Side-chain swaps in a nanobody against a phage tail protein

Target, a phage tail protein from Eubacteriales: MNKDKMILKDNTTIELEAGASLSNIQVAAADRAGMVAIWKKMTADNLSSVQIQTGAGLTVGTYTDLVLVSETSAVSSDGSVLTSYRFREKTDEEKRLDALEEGQEVLNGAVDDLGKATSDLADQIGGEQ

Starting nanobody, numbered sequentially along its chain: QVQLQESGGGLVQAGGSLRLSCAASGRTFSRLTIGWFRQAPGKEREFVTAINGSGDSTNYADSVKGRFTISRDNAKNTAYLQMNSLKPEDTAVYYCAGAAFLSNIREEDVVYWGQGTQVTVSS

This is the structural model for those sequences.
């Protein structure tokens, strides 16, 4: 009787109509305004830490850095909206690319600092001549 | 679109009780999380309590826990706030609120607001 729950990083707790698979997370809303409110919570930051719990409160899934792949909503005659979300975890390749980009930003900063130091030295030498 | 209307506010002496009602339009009431917020004079609107669509999960602000009880009757499209052991600091405009999710319901997360009903607790 108790529904499973999806808990986002900001502790937003969303009741699930279906949650057995990340590829088919189903959420019901009272109307389109409710659906939009839920959709607004599906940000990269909120998806960086996600728990799936049973209705009894047992954690059955813990994920970091979920990626929202797709969303499909169906509106019923009573105005309610059922949205199916497809999520996936980041691949090992995506994690490696993120790490490389972070490291490259550090290196670019160091190169910029060295460039400024080299330019300052060049100016000092040129001014003696 | 869902519309909410409160009733049951009024003047009550400290230690007394009131029951607020929140009636919803439409046929999707059971899909809404219903909450109550309140705004005292000169203060920001604050969370009081919420109940999920099926009524099996509730949440209370520490300041009202043990004194207030939220409930709902989905057949009547109505939620209730039973307020017992009222104190002068409970004086506020009480707003019924509808949201698409339970916990961590902040003012900006509310989708549907009622018009508010005044509760005044005299000492």
């Amino acid at each position: 009787m108790n529904k499973d729950k999806m808990i986002l990083k900001d502790n937003t707790t969303i009741e699930l109509e279906a949650g057995a698979s990340l590829s088919n997370i189903q959420v019901a809303a009272a109307d389109r305004a409710g659906m939009v409110a839920i959709w607004k919570k599906m940000t990269a930051d909120n998806l960086s830490s996600v728990q799936i719990q049973t209705g009894a409160g047992l954690t059955v899934g813990t994920y970091t850095d979920l990626v929202l792949v797709s969303e499909t909503s169906a509106v019923s005659s009573d105005g309610s909206v059922l949205t199916s979300y497809r999520f996936r975890e980041k691949t090992d390749e995506e994690k490696r690319l993120d790490a490389l980009e972070e490291g490259q930003e550090v290196l670019n900063g160091a190169v910029d600092d060295l460039g400024k130091a080299t330019s300052d030295l060049a100016d000092q030498i040129g001014g003696e001549q | 679109q869902v519309q909410l209307q409160e009733s049951g506010g009024g003047l009550v002496q400290a230690g007394g009780s009131l029951r607020l009602s929140c009636a919803a339009s439409g046929r999707t009431f059971s899909r809404l999380t219903i909450g109550w917020f309140r705004q005292a004079p000169g203060k920001e609107r604050e969370f009081v309590t919420a109940i999920n669509g099926s009524g099996d999960s509730t949440n209370y602000a520490d300041s009202v826990k043990g004194r207030f009880t939220i409930s709902r009757d989905n057949a009547k499209n109505t939620a209730y706030l039973q307020m017992n052991s009222l104190k002068p600091e409970d004086t506020a405009v009480y707003y019924c609120a509808g949201a698409a999710f339970l916990s961590n319901i902040r003012e900006e997360d509310v989708v549907y607001w009622g018009q508010g009903t005044q509760v005044t607790v005299s000492s």

All structures here are computed, and every statement about binding is a prediction drawn from them rather than a measurement.

1. The first mutant, with N52E in CDR2 and D109W in CDR3, comes out far behind the starting design in the prediction. In that design, which stays the template (the best so far), binder N52 hydrogen-bonds to target E15 and binder D109 forms a salt bridge with target K41. The mutant cannot be placed reliably on the target. Repulsion from E15 and loss of the bridge are both plausible causes.

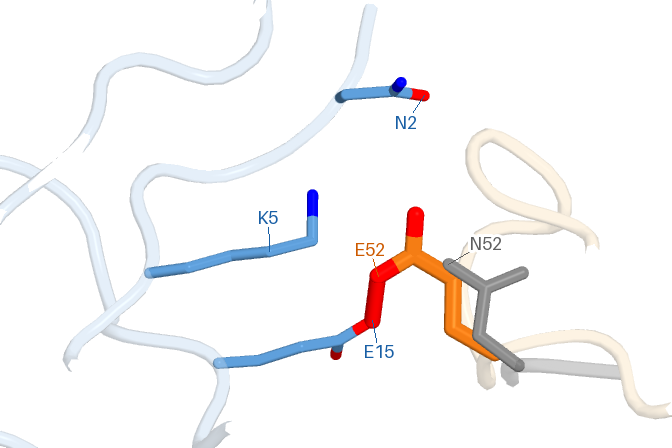
N52E near target N2, K5 and E15, with the old side chain gray, the new one orange and target residues blue. The close-ups each come from a single predicted structure, whose polar contacts are dashed; the description keeps to bonds found in a majority of the models.

2. V111D, in CDR3, falls far behind in the prediction. The valine rests against A33 on a target helix, whereas the mutant has no dependable modelled position. A charged carboxylate is costly to remove from water and probably suits this nonpolar spot poorly.

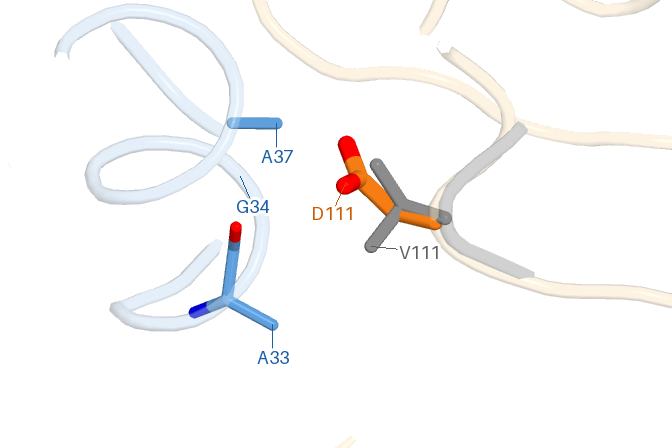
V111D overlaid on the template's pose, with target A33, G34 and A37.

3. Combining N52H with the CDR3 swap Y112V puts the mutant behind in the prediction. In the template, N52 bonds to target E15, while Y112 lies against target D31 and A33 and hydrogen-bonds to D31 and the backbone of target G34. Valine lacks tyrosine's reach and hydroxyl, but the mutant's placement is uncertain and neither swap can be blamed alone.

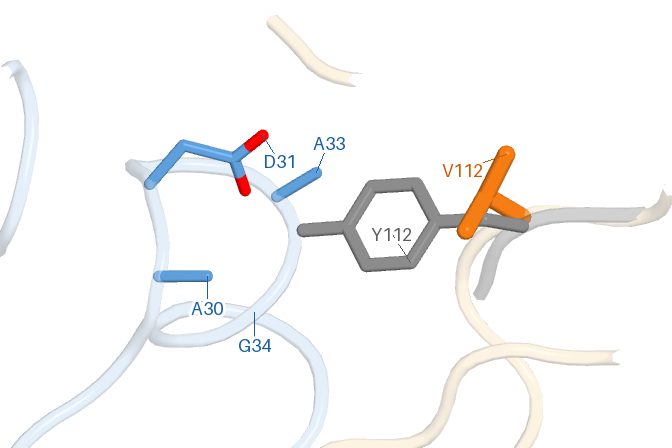
Y112V overlaid on the template's pose, with target A30, D31, A33 and G34.

4. With D56S in CDR2, the prediction is about level. The aspartate sits near the like charge of target E15, and the serine instead hydrogen-bonds to target N2. This seemingly helpful exchange brings no clear gain and is not kept.

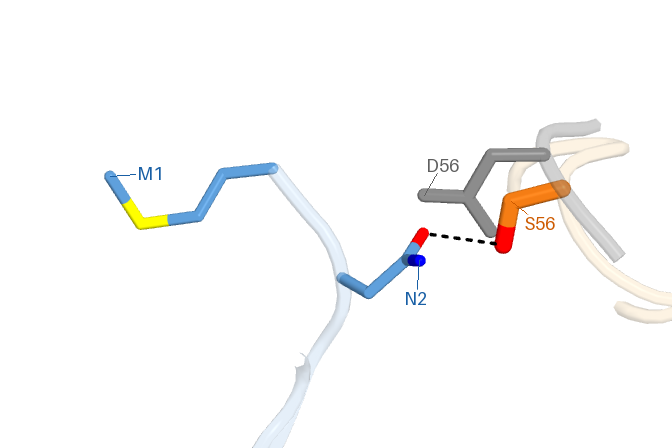
D56S beside target M1 and N2.

5. The CDR3 pair F101H and R106Q roughly ties with the template. Binder F101 touches target T12 and K41, and histidine keeps only T12. Glutamine removes the positive charge that R106 holds near K41 but finds no lasting partner. The effects may cancel or may both be small, and neither swap is retained.

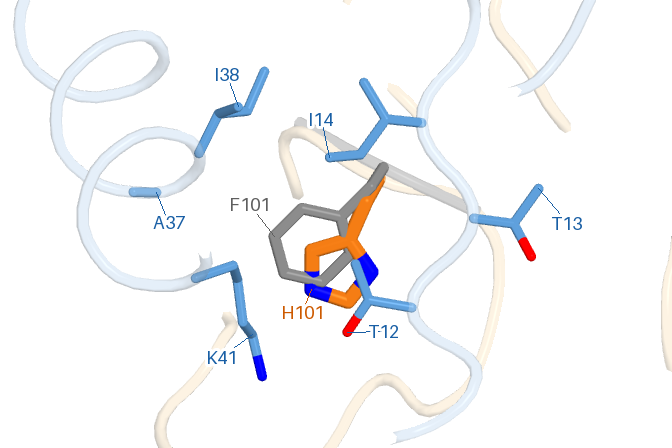
F101H among target T12, T13, I14, A37, I38 and K41.

6. A100G, in CDR3, comes out behind in the prediction. Alanine fits against G34 and I38 of the target helix, while glycine only grazes I38. The missing methyl group probably leaves a gap, and glycine may also loosen the loop.

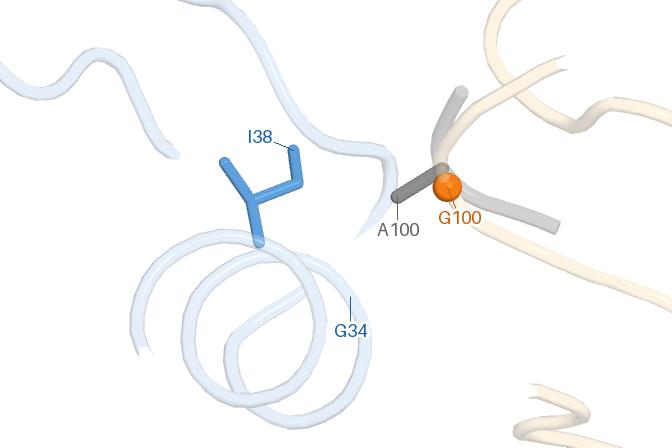
A100G beside target G34 and I38.

7. The single swap D109A leaves the mutant behind the template in the prediction. The salt bridge to target K41 disappears, and alanine makes no lasting contact in its place. This suggests that the charge pair is worth preserving.

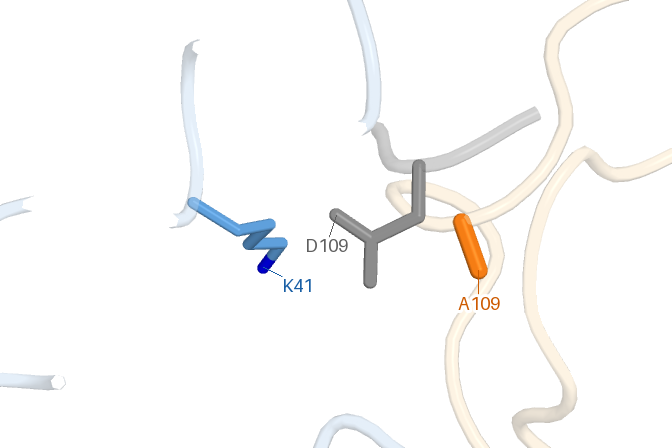
D109A beside target K41.

8. S103R, in CDR3, finishes about even in the prediction and is not adopted. Serine hydrogen-bonds to the backbone of target N11 and to both backbone and side chain of target T13. Arginine simply leans on T13, so those bonds appear replaceable.

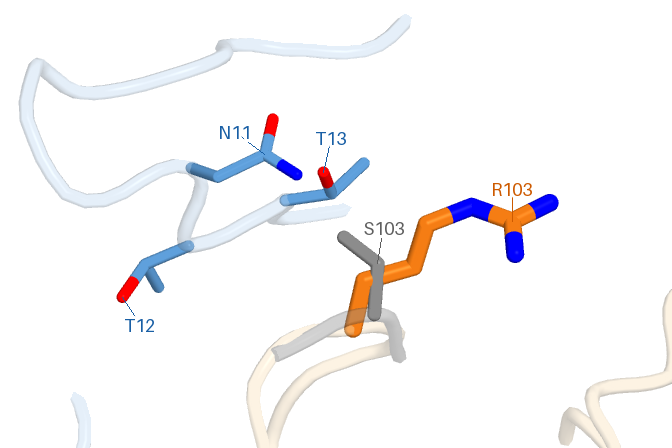
S103R beside target N11, T12 and T13.

9. Together, S103M and R106W land far behind in the prediction. Template S103 bonds to target N11 and T13, and R106 lies near target K41, but the mutant yields no trustworthy arrangement to compare. Both positions have tolerated polar replacements, so one or both of these bulky hydrophobic groups may fit badly.

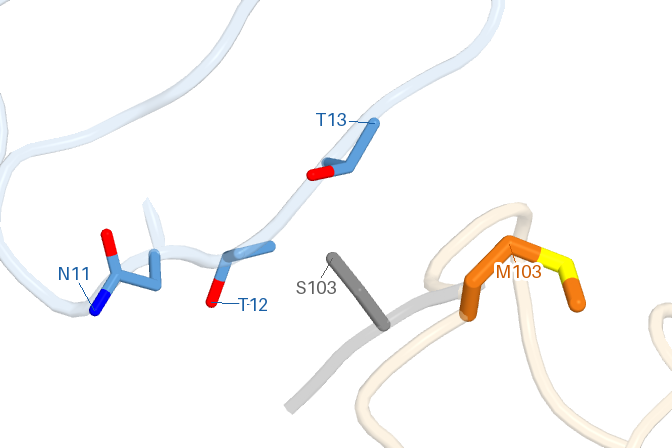
S103M overlaid on the template's pose, with target N11, T12 and T13.

10. The prediction places N52V behind the template. Valine cannot reproduce asparagine's hydrogen bond to target E15 and has no persistent target contact. The nanobody also shifts, losing the bond from its S103 to the target N11 backbone and the packing of its Y112 on target D31. Asparagine seems to help seat the binder.

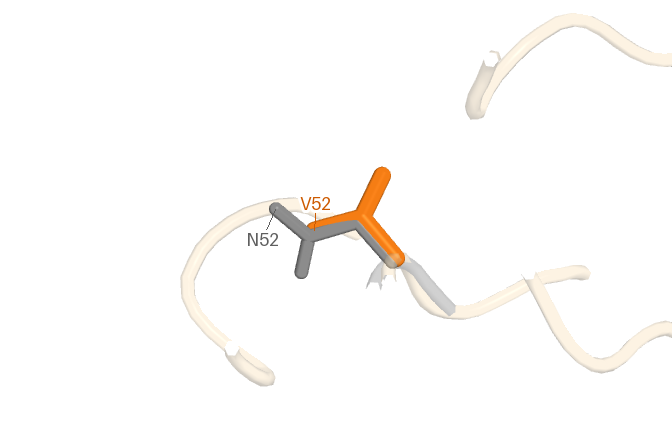
N52V with the old binder overlaid on the new pose and no target residue near enough to draw.

11. R31Y, in CDR1, comes out ahead in the prediction and becomes the template. Arginine lies against target A29, A30 and S80, and tyrosine keeps these while adding target A28. A flat ring plausibly covers this patch of small side chains better than a flexible, charged chain. Elsewhere, binder D56 gains a hydrogen bond to the target N2 backbone, while binder S103 and N104 lose theirs to the backbones of target N11 and D10.

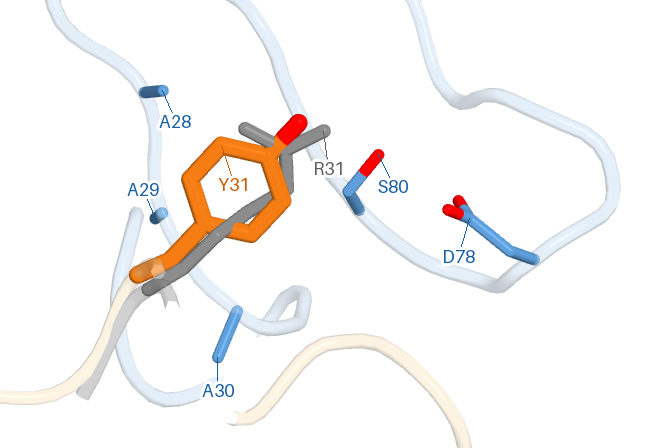
R31Y with target A28, A29, A30, D78 and S80.

12. Adding L102Y in CDR3 moves the mutant ahead in the prediction, and the swap is carried forward. Both residues rest on target T13 and share a backbone-to-backbone hydrogen bond with it, so local contacts do not explain the gain. It may arise in CDR2, where G53 and S54 now hydrogen-bond to target E15. Meanwhile binder D56, F101 and Y112 give up contacts with target N2, I14 and A33, respectively.

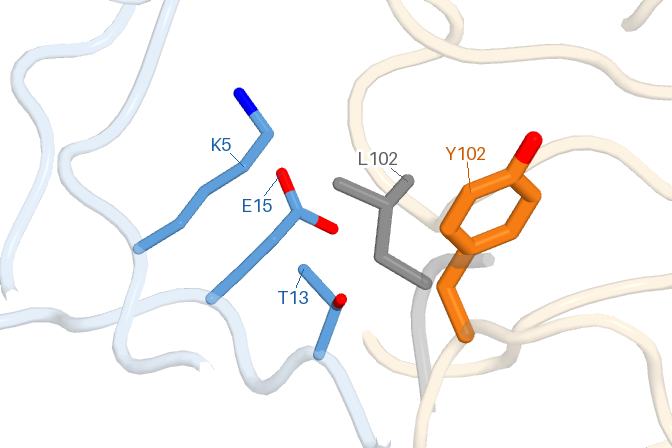
L102Y with target K5, T13 and E15.

13. Y112R drops behind the template in the prediction. Tyrosine both hydrogen-bonds to and lies against target D31, whereas arginine forms a salt bridge with it. Binder S103 regains bonds to target N11 and T13, but CDR2 loses its backbone bonds to target E15 and a salt bridge from its D56 to target K5. A complementary charge apparently does not make up for the ring's fit.

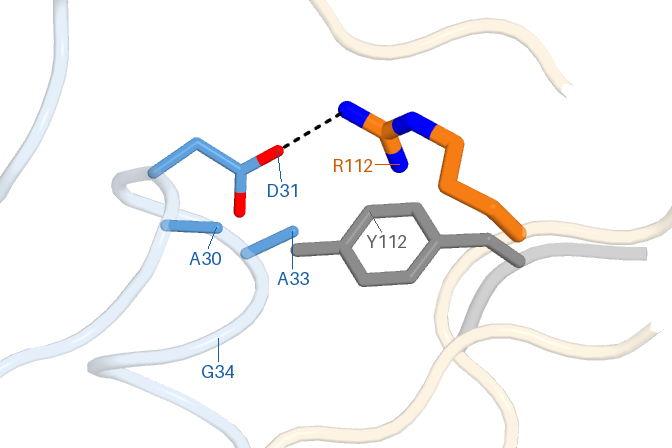
Y112R with target A30, D31, A33 and G34.

14. The mutant carrying Y102F and I105L, both in CDR3, comes out ahead in the prediction and takes over as template. Phenylalanine keeps the backbone bond and packing with target T13, so the hydroxyl looks dispensable. Binder residue 105 has no lasting target contact before or after. The contacts do not account for the gain, and neither swap can take sole credit.

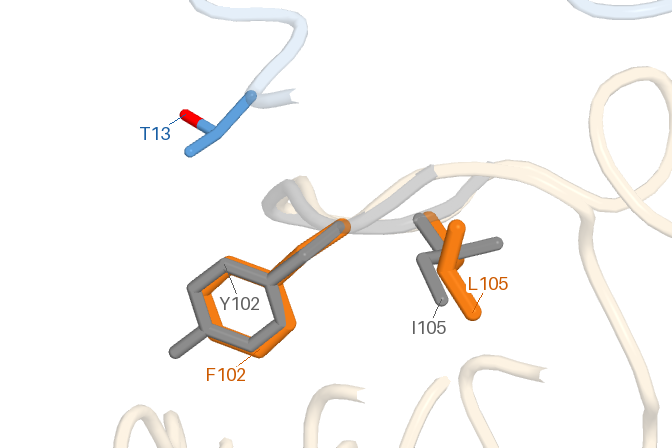
Y102F and I105L with target T13.

15. Y31R with N52S ends up behind in the prediction. Arginine still touches target A28, A29 and A30 but loses target S80, while serine hydrogen-bonds to target E15 where asparagine was only resting against it. Binder T28 and G53 lose bonds to target A30 and E15, although binder D56 gains one to the target K3 backbone. The result fits the earlier preference for Y31 and leaves serine's own effect unresolved.

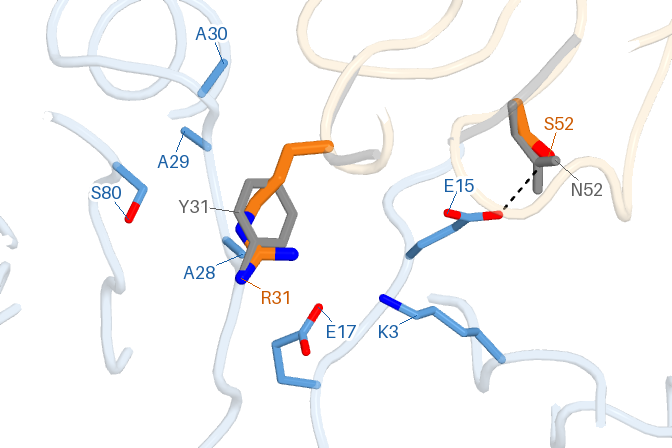
Y31R and N52S with target K3, E15, E17, A28, A29, A30 and S80.

16. Pairing Y31R with the CDR3 swap A99L also comes out behind in the prediction. This arginine hydrogen-bonds to target S80 but leaves target A30, and neither residue at binder position 99 steadily touches the target. Binder F101 gains contact with target A37 and I38, while binder T28 loses its bond to A30 and F102 its packing on target T13. Removing tyrosine is a likely cause, though leucine may contribute.

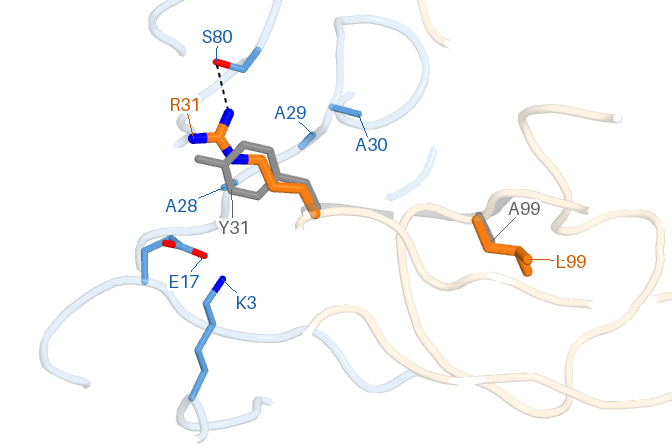
Y31R and A99L with target K3, E17, A28, A29, A30 and S80.

17. F102L puts the mutant far behind in the prediction, so the template stands. Leucine keeps the backbone bond to target T13 but no longer nestles against it, and a regained bond from binder N52 to target E15 does not compensate. Leucine did touch T13 in an earlier template, where it also trailed an aromatic residue, so the ring itself probably matters.

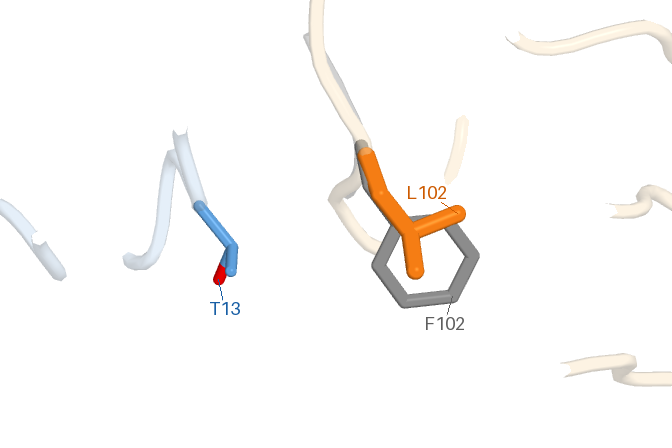
F102L beside target T13.

The best design overall is mutant 14, which carries R31Y, L102F and I105L. It comes out far ahead of the start in the prediction, with a confidently modelled interface.

Final sequence: QVQLQESGGGLVQAGGSLRLSCAASGRTFSYLTIGWFRQAPGKEREFVTAINGSGDSTNYADSVKGRFTISRDNAKNTAYLQMNSLKPEDTAVYYCAGAAFFSNLREEDVVYWGQGTQVTVSS

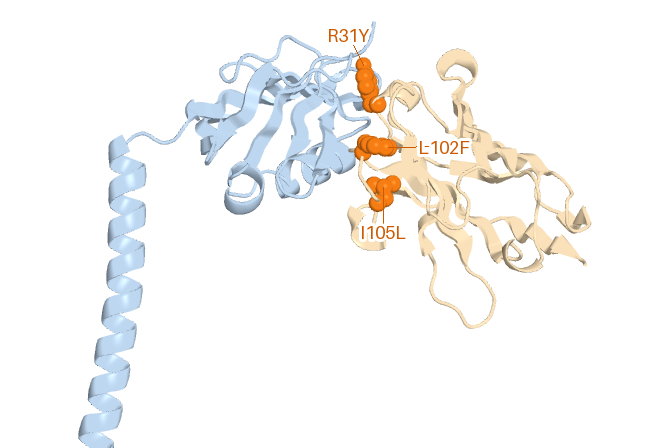
The final complex, with the target pale blue, the binder pale orange and side chains that differ from the start as orange spheres.

Against this target, the predictions favor aromatic residues at two binder positions: tyrosine at 31, covering target A28, A29, A30 and S80, and phenylalanine or tyrosine at 102, lying on target T13 beside a backbone hydrogen bond. Binder L105 accompanies F102, but its separate value is untested.

They also favor keeping the binder's small or branched nonpolar A100 and V111 against the target helix, its acidic D109 opposite target K41, and the ring and hydroxyl of its Y112 at target D31. Near target E15 they prefer binder N52, with neighboring G53 and S54 supplying hydrogen bonds. Binder positions 56, 101, 103 and 106 accept some polar swaps without benefit.

The predictions disfavor valine at binder position 52, glycine at 100, alanine at 109, aspartate at 111, arginine at 31 or 112, and leucine at 102. The combinations N52E with D109W, N52H with Y112V, and S103M with R106W are also predicted to weaken binding, though the share of each swap is unknown.